# Shaping a nanobody against a DUF4160 protein

The starting design is a 126-residue nanobody set against a DUF4160 domain-containing protein from Gammaproteobacteria.

Target sequence: MPVISRFYGILIAMYFNDHNPPHFHAKYSGYEALFAFDGTILEGELPKRAATFVQEWIGMHKSELEENWRRAKAGEPLNYIAPLE

Starting nanobody: QVQLQESGGGLVAAGGSLRLSCAASGNISSIKFMGWYRQAPGKERELVASITRHGLPIYADSVKGRFTISRDNAKNTVYLAMASLKPEDTAVYYCAADLSDDLTTPLDSPSSVDYWGQGTQVTVSS

The binder's CDR3 loop wraps around target Arg49, with binder Leu103 settled between a helix and the neighbouring strands. CDR1 lies against target Phe53, and CDR2 meets target Glu56. Numbering runs sequentially along each chain, without an antibody scheme, and all mutations are in the binder. Structures and binding effects here are model predictions, so experiments might disagree.

## 1. T52I

Binder Thr52 hydrogen-bonds to target Glu56 and rests against it. Would the binder be predicted to bind better or worse after T52I? Much worse, and no reliable complex emerges. Isoleucine is branched like threonine but lacks the hydroxyl, so it probably leaves the glutamate without a partner.

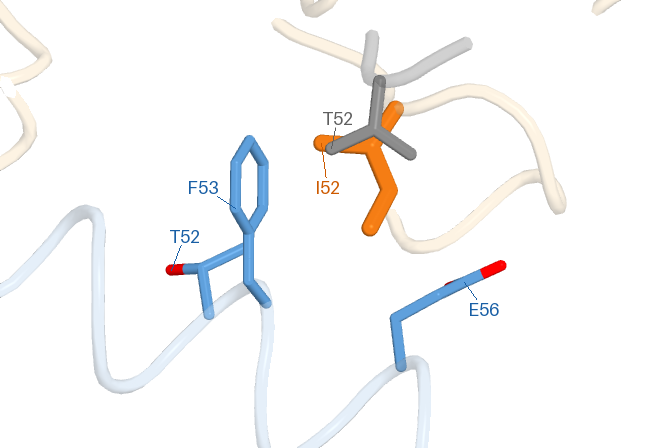
T52I beside target Thr52, Phe53 and Glu56, with the old side chain gray, the new one orange and target residues blue. These views use one predicted model apiece and draw its polar contacts as dashes; the text follows the consensus of the predictions, so the two can differ.

## 2. M34V, D101T and T105V

Binder Met34 makes no lasting target contact, Asp101 grazes target Tyr28, and binder Thr105 hydrogen-bonds to target Arg49 through backbone and side chain. How would you characterise the predicted effect of M34V, D101T and T105V? Favourable: binding improves, and all three carry forward.

Val105 keeps the backbone bond and leans on Arg49, as binder Phe33 now does, while binder Ser100 loses its contacts. Nonpolar cover for the arginine's long stem may help, but no single mutation can be credited.

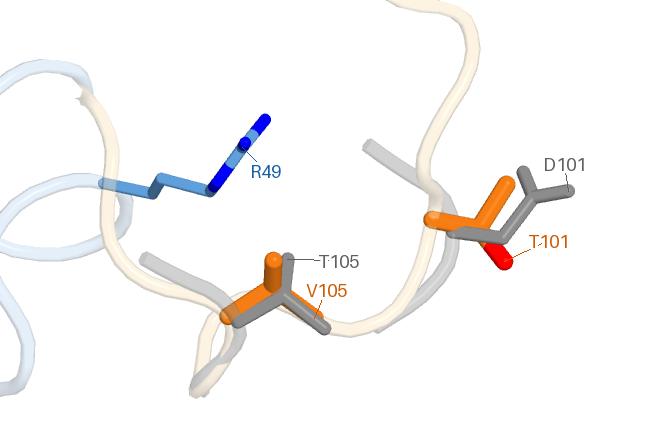
T105V and D101T with target Arg49.

## 3. F33L, D102G and P106A

Binder Phe33 lies against target Arg49, Thr52 and Phe53. Binder Asp102 skims target Tyr28 and Arg49, and the backbone of binder Pro106 bonds to that arginine. Are F33L, D102G and P106A a predicted help, hindrance or neither? A severe hindrance, leaving the binder's placement uncertain. Losing an aromatic ring and loosening CDR3 could both contribute.

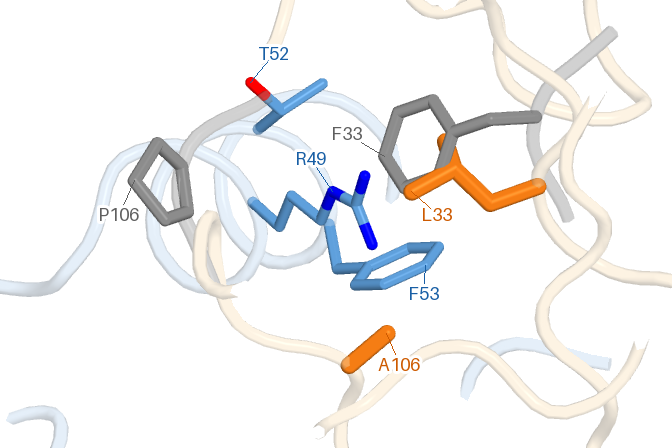
F33L and P106A with target Arg49, Thr52 and Phe53.

## 4. S112K

Binder Ser112 hydrogen-bonds to target Arg49. Should we expect tighter or looser binding after S112K? Looser, in the model. Lys112 finds no lasting contact, plausibly because its positive side chain cannot accept the arginine's hydrogen bond and is repelled instead.

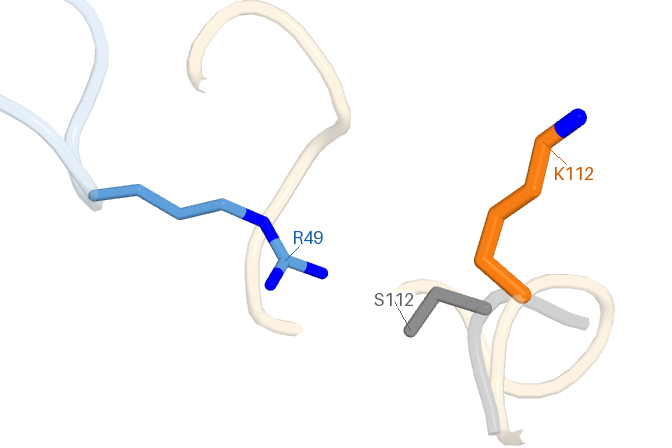
S112K with target Arg49.

## 5. L103F

Binder Leu103 nestles among target Ile10, Tyr28, Arg49, Ala50 and Phe53, its backbone bonded to Tyr28. Is L103F predicted to weaken or strengthen binding? It weakens it greatly.

Phe103 keeps those contacts and even reaches target Tyr8, but binder Phe33 slips off target Thr52, and binder Val105 stops leaning on Arg49. The rigid ring may fit the pocket only by displacing its neighbours.

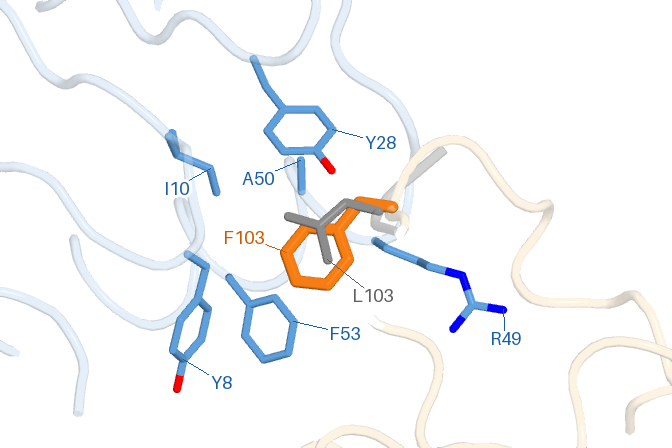
L103F among target Tyr8, Ile10, Tyr28, Arg49, Ala50 and Phe53.

## 6. K32R, R53P and V105N

Binder Lys32 touches target Tyr8 and Phe53, binder Arg53 bonds to the backbone of target Glu85, and binder Val105 rests on target Arg49. Is the K32R, R53P, V105N variant a predicted gain, a loss or neutral? A large loss.

Arg32 preserves the lysine's contacts, but Pro53 loses touch with the target and Asn105 retains only its backbone bond. Proline may also distort CDR2, though the causes cannot be separated.

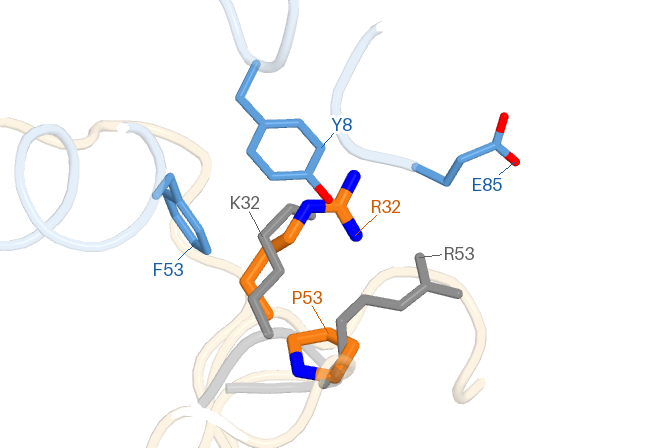
K32R and R53P with target Tyr8, Phe53 and Glu85.

## 7. L56Y, D98Q and L103F

Binder Leu56 touches target Thr52 and Glu56, binder Asp98 forms a salt bridge with target Arg49, and binder Leu103 fills its pocket. Would predicted binding be better or worse after L56Y, D98Q and L103F? Far worse, with no trustworthy arrangement. L103F is already costly alone, and neutral glutamine cannot sustain the salt bridge, which may compound the damage.

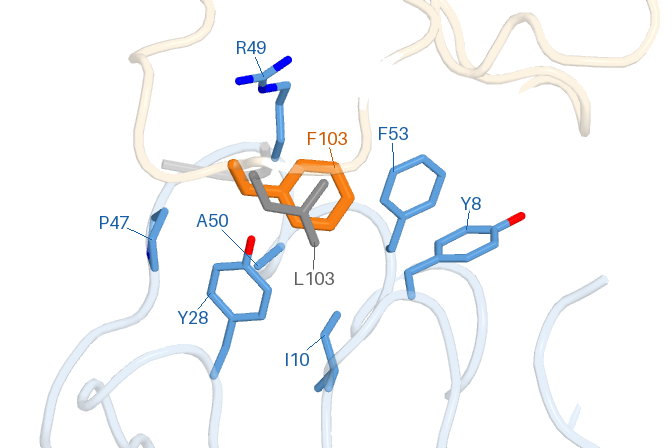
L103F with target Tyr8, Ile10, Tyr28, Pro47, Arg49, Ala50 and Phe53.

## 8. T52D, D102H and L103G

Binder Thr52 bonds to target Glu56, binder Asp102 sits at the interface's edge, and binder Leu103 occupies the pocket by target Phe53. What effect would you predict from T52D, D102H and L103G? A strongly unfavourable one: the model cannot place the binder convincingly. Aspartate would face a like-charged glutamate and glycine would empty the pocket; either might be enough.

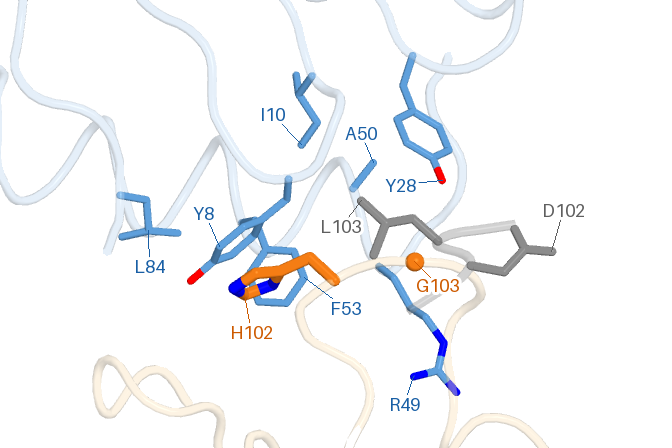
L103G and D102H, laid onto the earlier design's pose, with target Tyr8, Ile10, Tyr28, Arg49, Ala50, Phe53 and Leu84.

## 9. L56F, T104S and P106S

Binder Leu56 rests on target Thr52 and Glu56, binder Thr104 brushes target Tyr28 and nearby residues, and binder Pro106 bonds through its backbone to target Arg49. What is your verdict on L56F, T104S and P106S? A hindrance to predicted binding.

Phe56 additionally reaches target Gln55, and Ser104 stays peripheral. Ser106, however, loses the backbone bond, and binder Leu107 leaves target Lys48. Without proline, the loop may hold its shape less well.

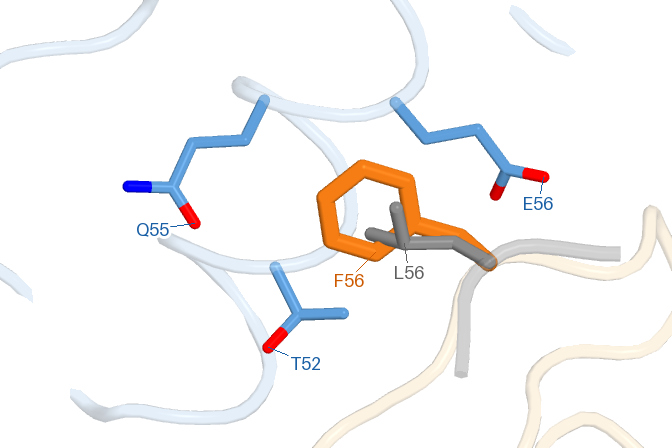
L56F with target Thr52, Gln55 and Glu56.

## 10. T104D

Binder Thr104 only skims target Tyr28, Ser29, Tyr31 and Pro47. Tighter or looser after T104D? Tighter, the model predicts, and this becomes the running best.

Asp104 hydrogen-bonds to Tyr28, probably turning a glancing contact into a useful one. Elsewhere, the backbones of binder Arg53 and Ser100 gain bonds to target Glu56 and Arg49 respectively, while other contacts lapse, including Arg53's bond to target Glu85.

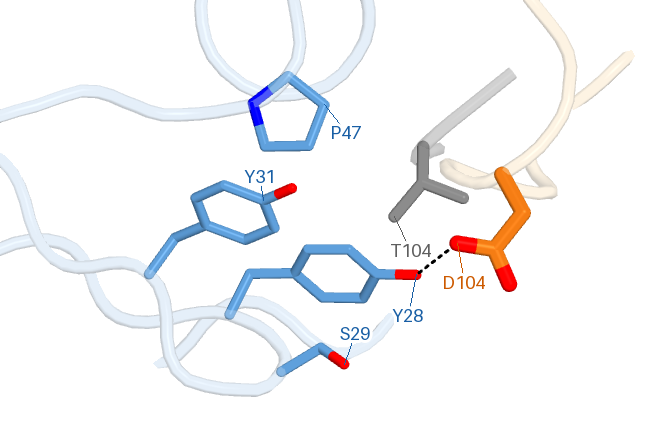
T104D with target Tyr28, Ser29, Tyr31 and Pro47.

## 11. S100A, D104N and S112N

Binder Ser100 bonds through its backbone to target Arg49, which binder Ser112 now just grazes, and binder Asp104 bonds to target Tyr28. Do S100A, D104N and S112N weaken or strengthen predicted binding? They weaken it sharply, and no dependable complex forms. The old contacts hardly explain this, since alanine keeps its backbone and asparagine can still hydrogen-bond.

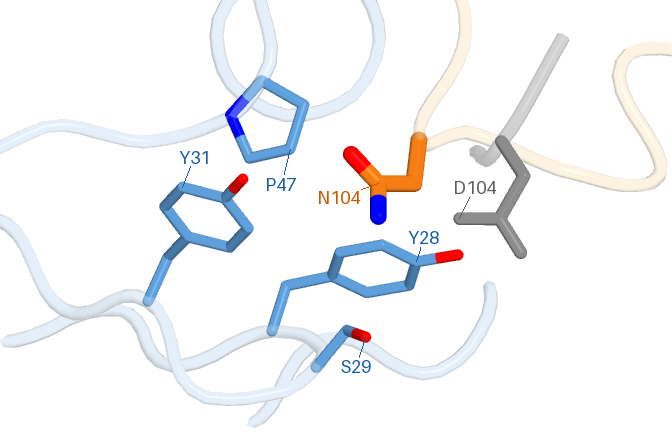
D104N with target Tyr28, Ser29, Tyr31 and Pro47.

## 12. T52R and R53K

Binder Thr52 and the backbone of binder Arg53 both bond to target Glu56. Would you label T52R with R53K a gain, a loss or neutral? A heavy predicted loss, with the docking unresolved. Arginine complements glutamate in charge but may be too long for a spot that suits threonine. R53K's share is unknown.

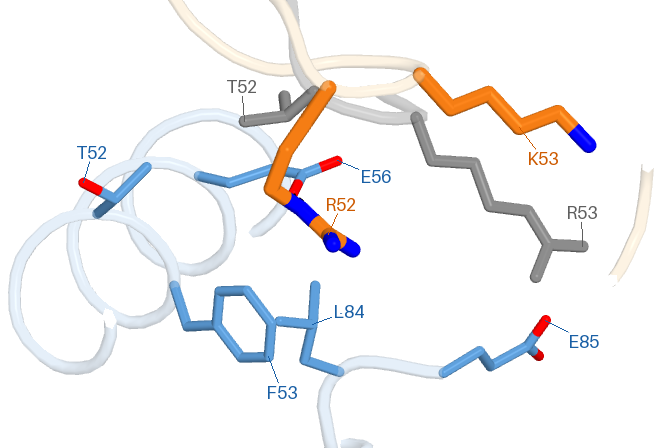
T52R and R53K with target Thr52, Phe53, Glu56, Leu84 and Glu85.

## 13. K32W, F33L and V105Q

Binder Lys32 and Phe33 both touch target Phe53, Phe33 also meets target Thr52, and binder Val105 leans on target Arg49. Would the binder fare better or worse after K32W, F33L and V105Q? Much worse, by prediction.

Trp32 spreads to target Glu56 and Leu84, but Leu33 loses hold of the helix, Gln105 keeps only its backbone bond, and CDR2 sheds contacts with Glu56. Both variants containing F33L fare badly, suggesting that the ring matters, though neither isolates it.

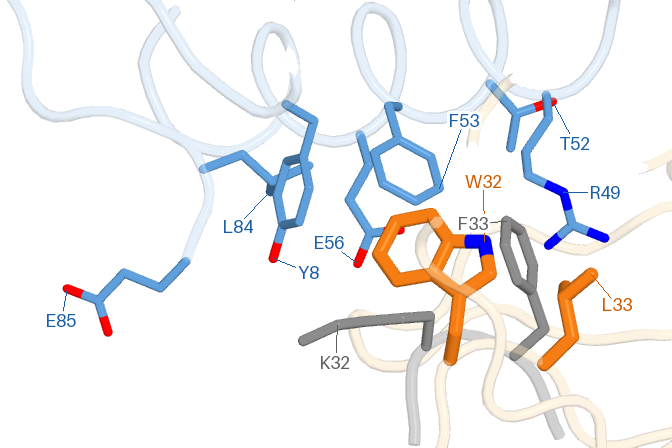
K32W and F33L with target Tyr8, Arg49, Thr52, Phe53, Glu56, Leu84 and Glu85.

## 14. T101L

In the running best, binder Thr101 sits against target Tyr8. How would you describe the effect of T101L? Unfavourable: predicted binding suffers.

Leu101 adds contact with target Phe53, yet binder Leu107 comes off target Arg49 and binder Asp108 loses its salt bridge to target Lys48. The extra bulk may shift CDR3, costing more than it gains.

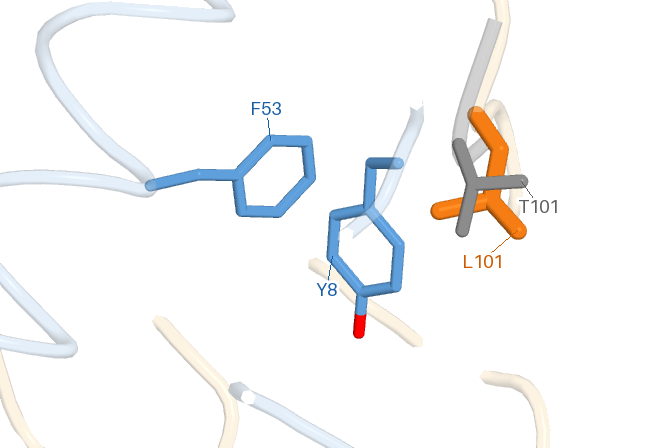
T101L with target Tyr8 and Phe53.

## 15. V105T and D108Y

Binder Val105 rests on target Arg49 and bonds to it through the backbone, while binder Asp108 pairs with target Lys48. Are V105T and D108Y a help, a hindrance or neither? Neither, really, in the prediction, so the running best stands.

Thr105 hydrogen-bonds to Arg49 through its side chain, Tyr108 lies along Lys48, and binder Asp102 gains a backbone bond to Arg49. These exchanges may roughly cancel.

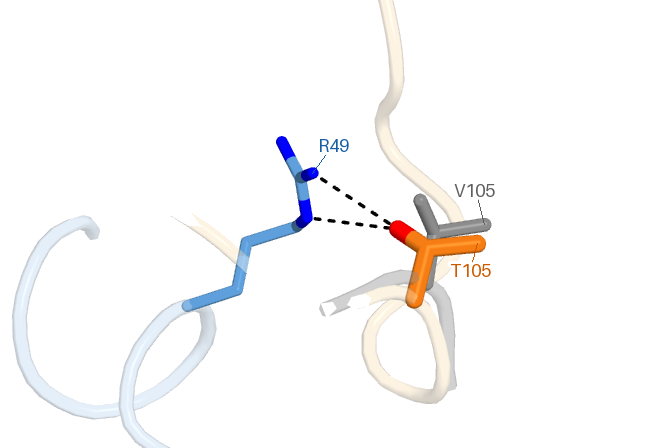
V105T with target Arg49.

## 16. L103M and D104W

Binder Leu103 fills the pocket, here also touching target Tyr8, and binder Asp104 bonds to target Tyr28. Tighter or looser after L103M and D104W? Neither: predicted binding is similar, and the pair is not kept.

Met103 retains the pocket contacts and adds target Pro47, while Trp104 trades the hydrogen bond for packing against target Tyr28, Tyr31 and Pro47. Flexible methionine may adapt where phenylalanine cannot, although the two mutations could mask each other.

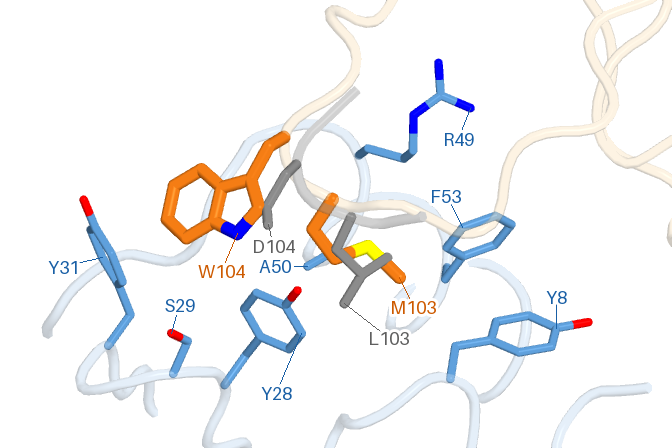
L103M and D104W with target Tyr8, Tyr28, Ser29, Tyr31, Arg49, Ala50 and Phe53.

## 17. I28T and V105R

Binder Ile28 has no lasting target contact, and binder Val105 meets target Arg49 with both side chain and backbone. Do I28T and V105R weaken or strengthen binding? They strengthen it in the model, and both join the running best.

Thr28 stays clear of the target. Arg105 keeps the backbone bond and packs along Arg49 despite their like charges, and binder Phe33 regains contact with Arg49. Nearby binder aspartates may soften the repulsion, but the contacts do not settle which mutation helps.

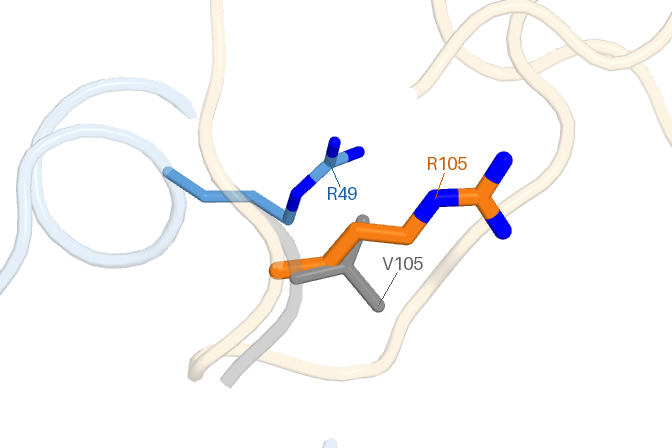
V105R with target Arg49.

## 18. L103G

Binder Leu103 remains enclosed by target Ile10, Tyr28, Arg49, Ala50 and Phe53. Is L103G a gain, a loss or neutral? A large predicted loss, with no credible binding position. Tested alone, glycine proves damaging, presumably because it vacates the pocket and slackens the loop.

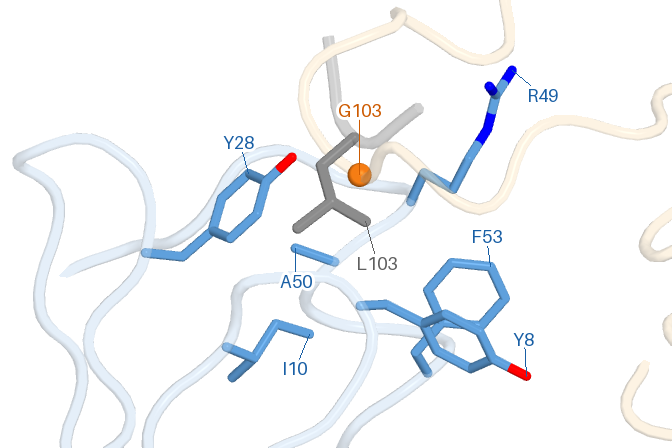
L103G with target Tyr8, Ile10, Tyr28, Arg49, Ala50 and Phe53.

## The resulting design

The best design overall is variant 17, which differs from the start by I28T, M34V, D101T, T104D and T105R. Its interface is modelled with confidence, and its predicted binding is far better than the start's.

Final nanobody: QVQLQESGGGLVAAGGSLRLSCAASGNTSSIKFVGWYRQAPGKERELVASITRHGLPIYADSVKGRFTISRDNAKNTVYLAMASLKPEDTAVYYCAADLSTDLDRPLDSPSSVDYWGQGTQVTVSS

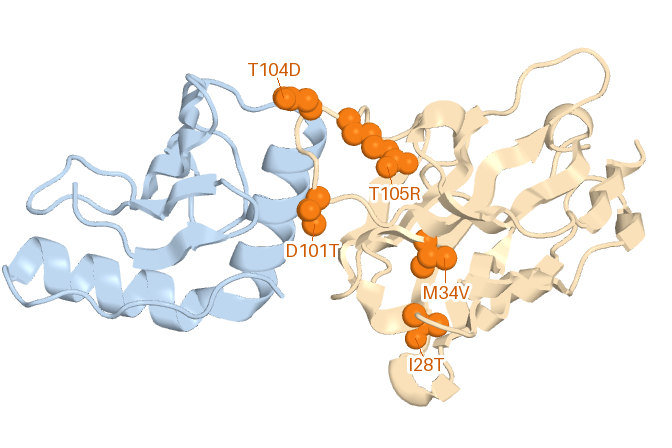
The whole final complex, with the target pale blue, the binder pale orange and side chains differing from the start as orange spheres.

## What this target wants

The predictions favour a medium-sized hydrophobic side chain at binder position 103, in the pocket between target Ile10, Tyr28, Arg49, Ala50 and Phe53. Leucine suits it and methionine appears tolerable, whereas phenylalanine and glycine are costly. Next door, Asp104 improves on threonine and bonds to target Tyr28.

Around target Arg49, the favoured design keeps binder Asp98's salt bridge, backbone bonds from positions 100, 105 and 106, and a side chain at 105 that packs along the arginine. Binder Leu107 and Asp108 meet target Lys48, though that salt bridge looks replaceable. Further along the helix, the predictions favour small, hydroxyl-bearing Thr52 facing target Glu56, with binder His54 alongside. Retaining binder Phe33 and Pro106 looks prudent, on evidence from combined mutations only.

They argue against isoleucine or charged residues at binder position 52, lysine at 112 and leucine at 101. Here, a larger side chain that touches more of the target often comes with lost contacts elsewhere.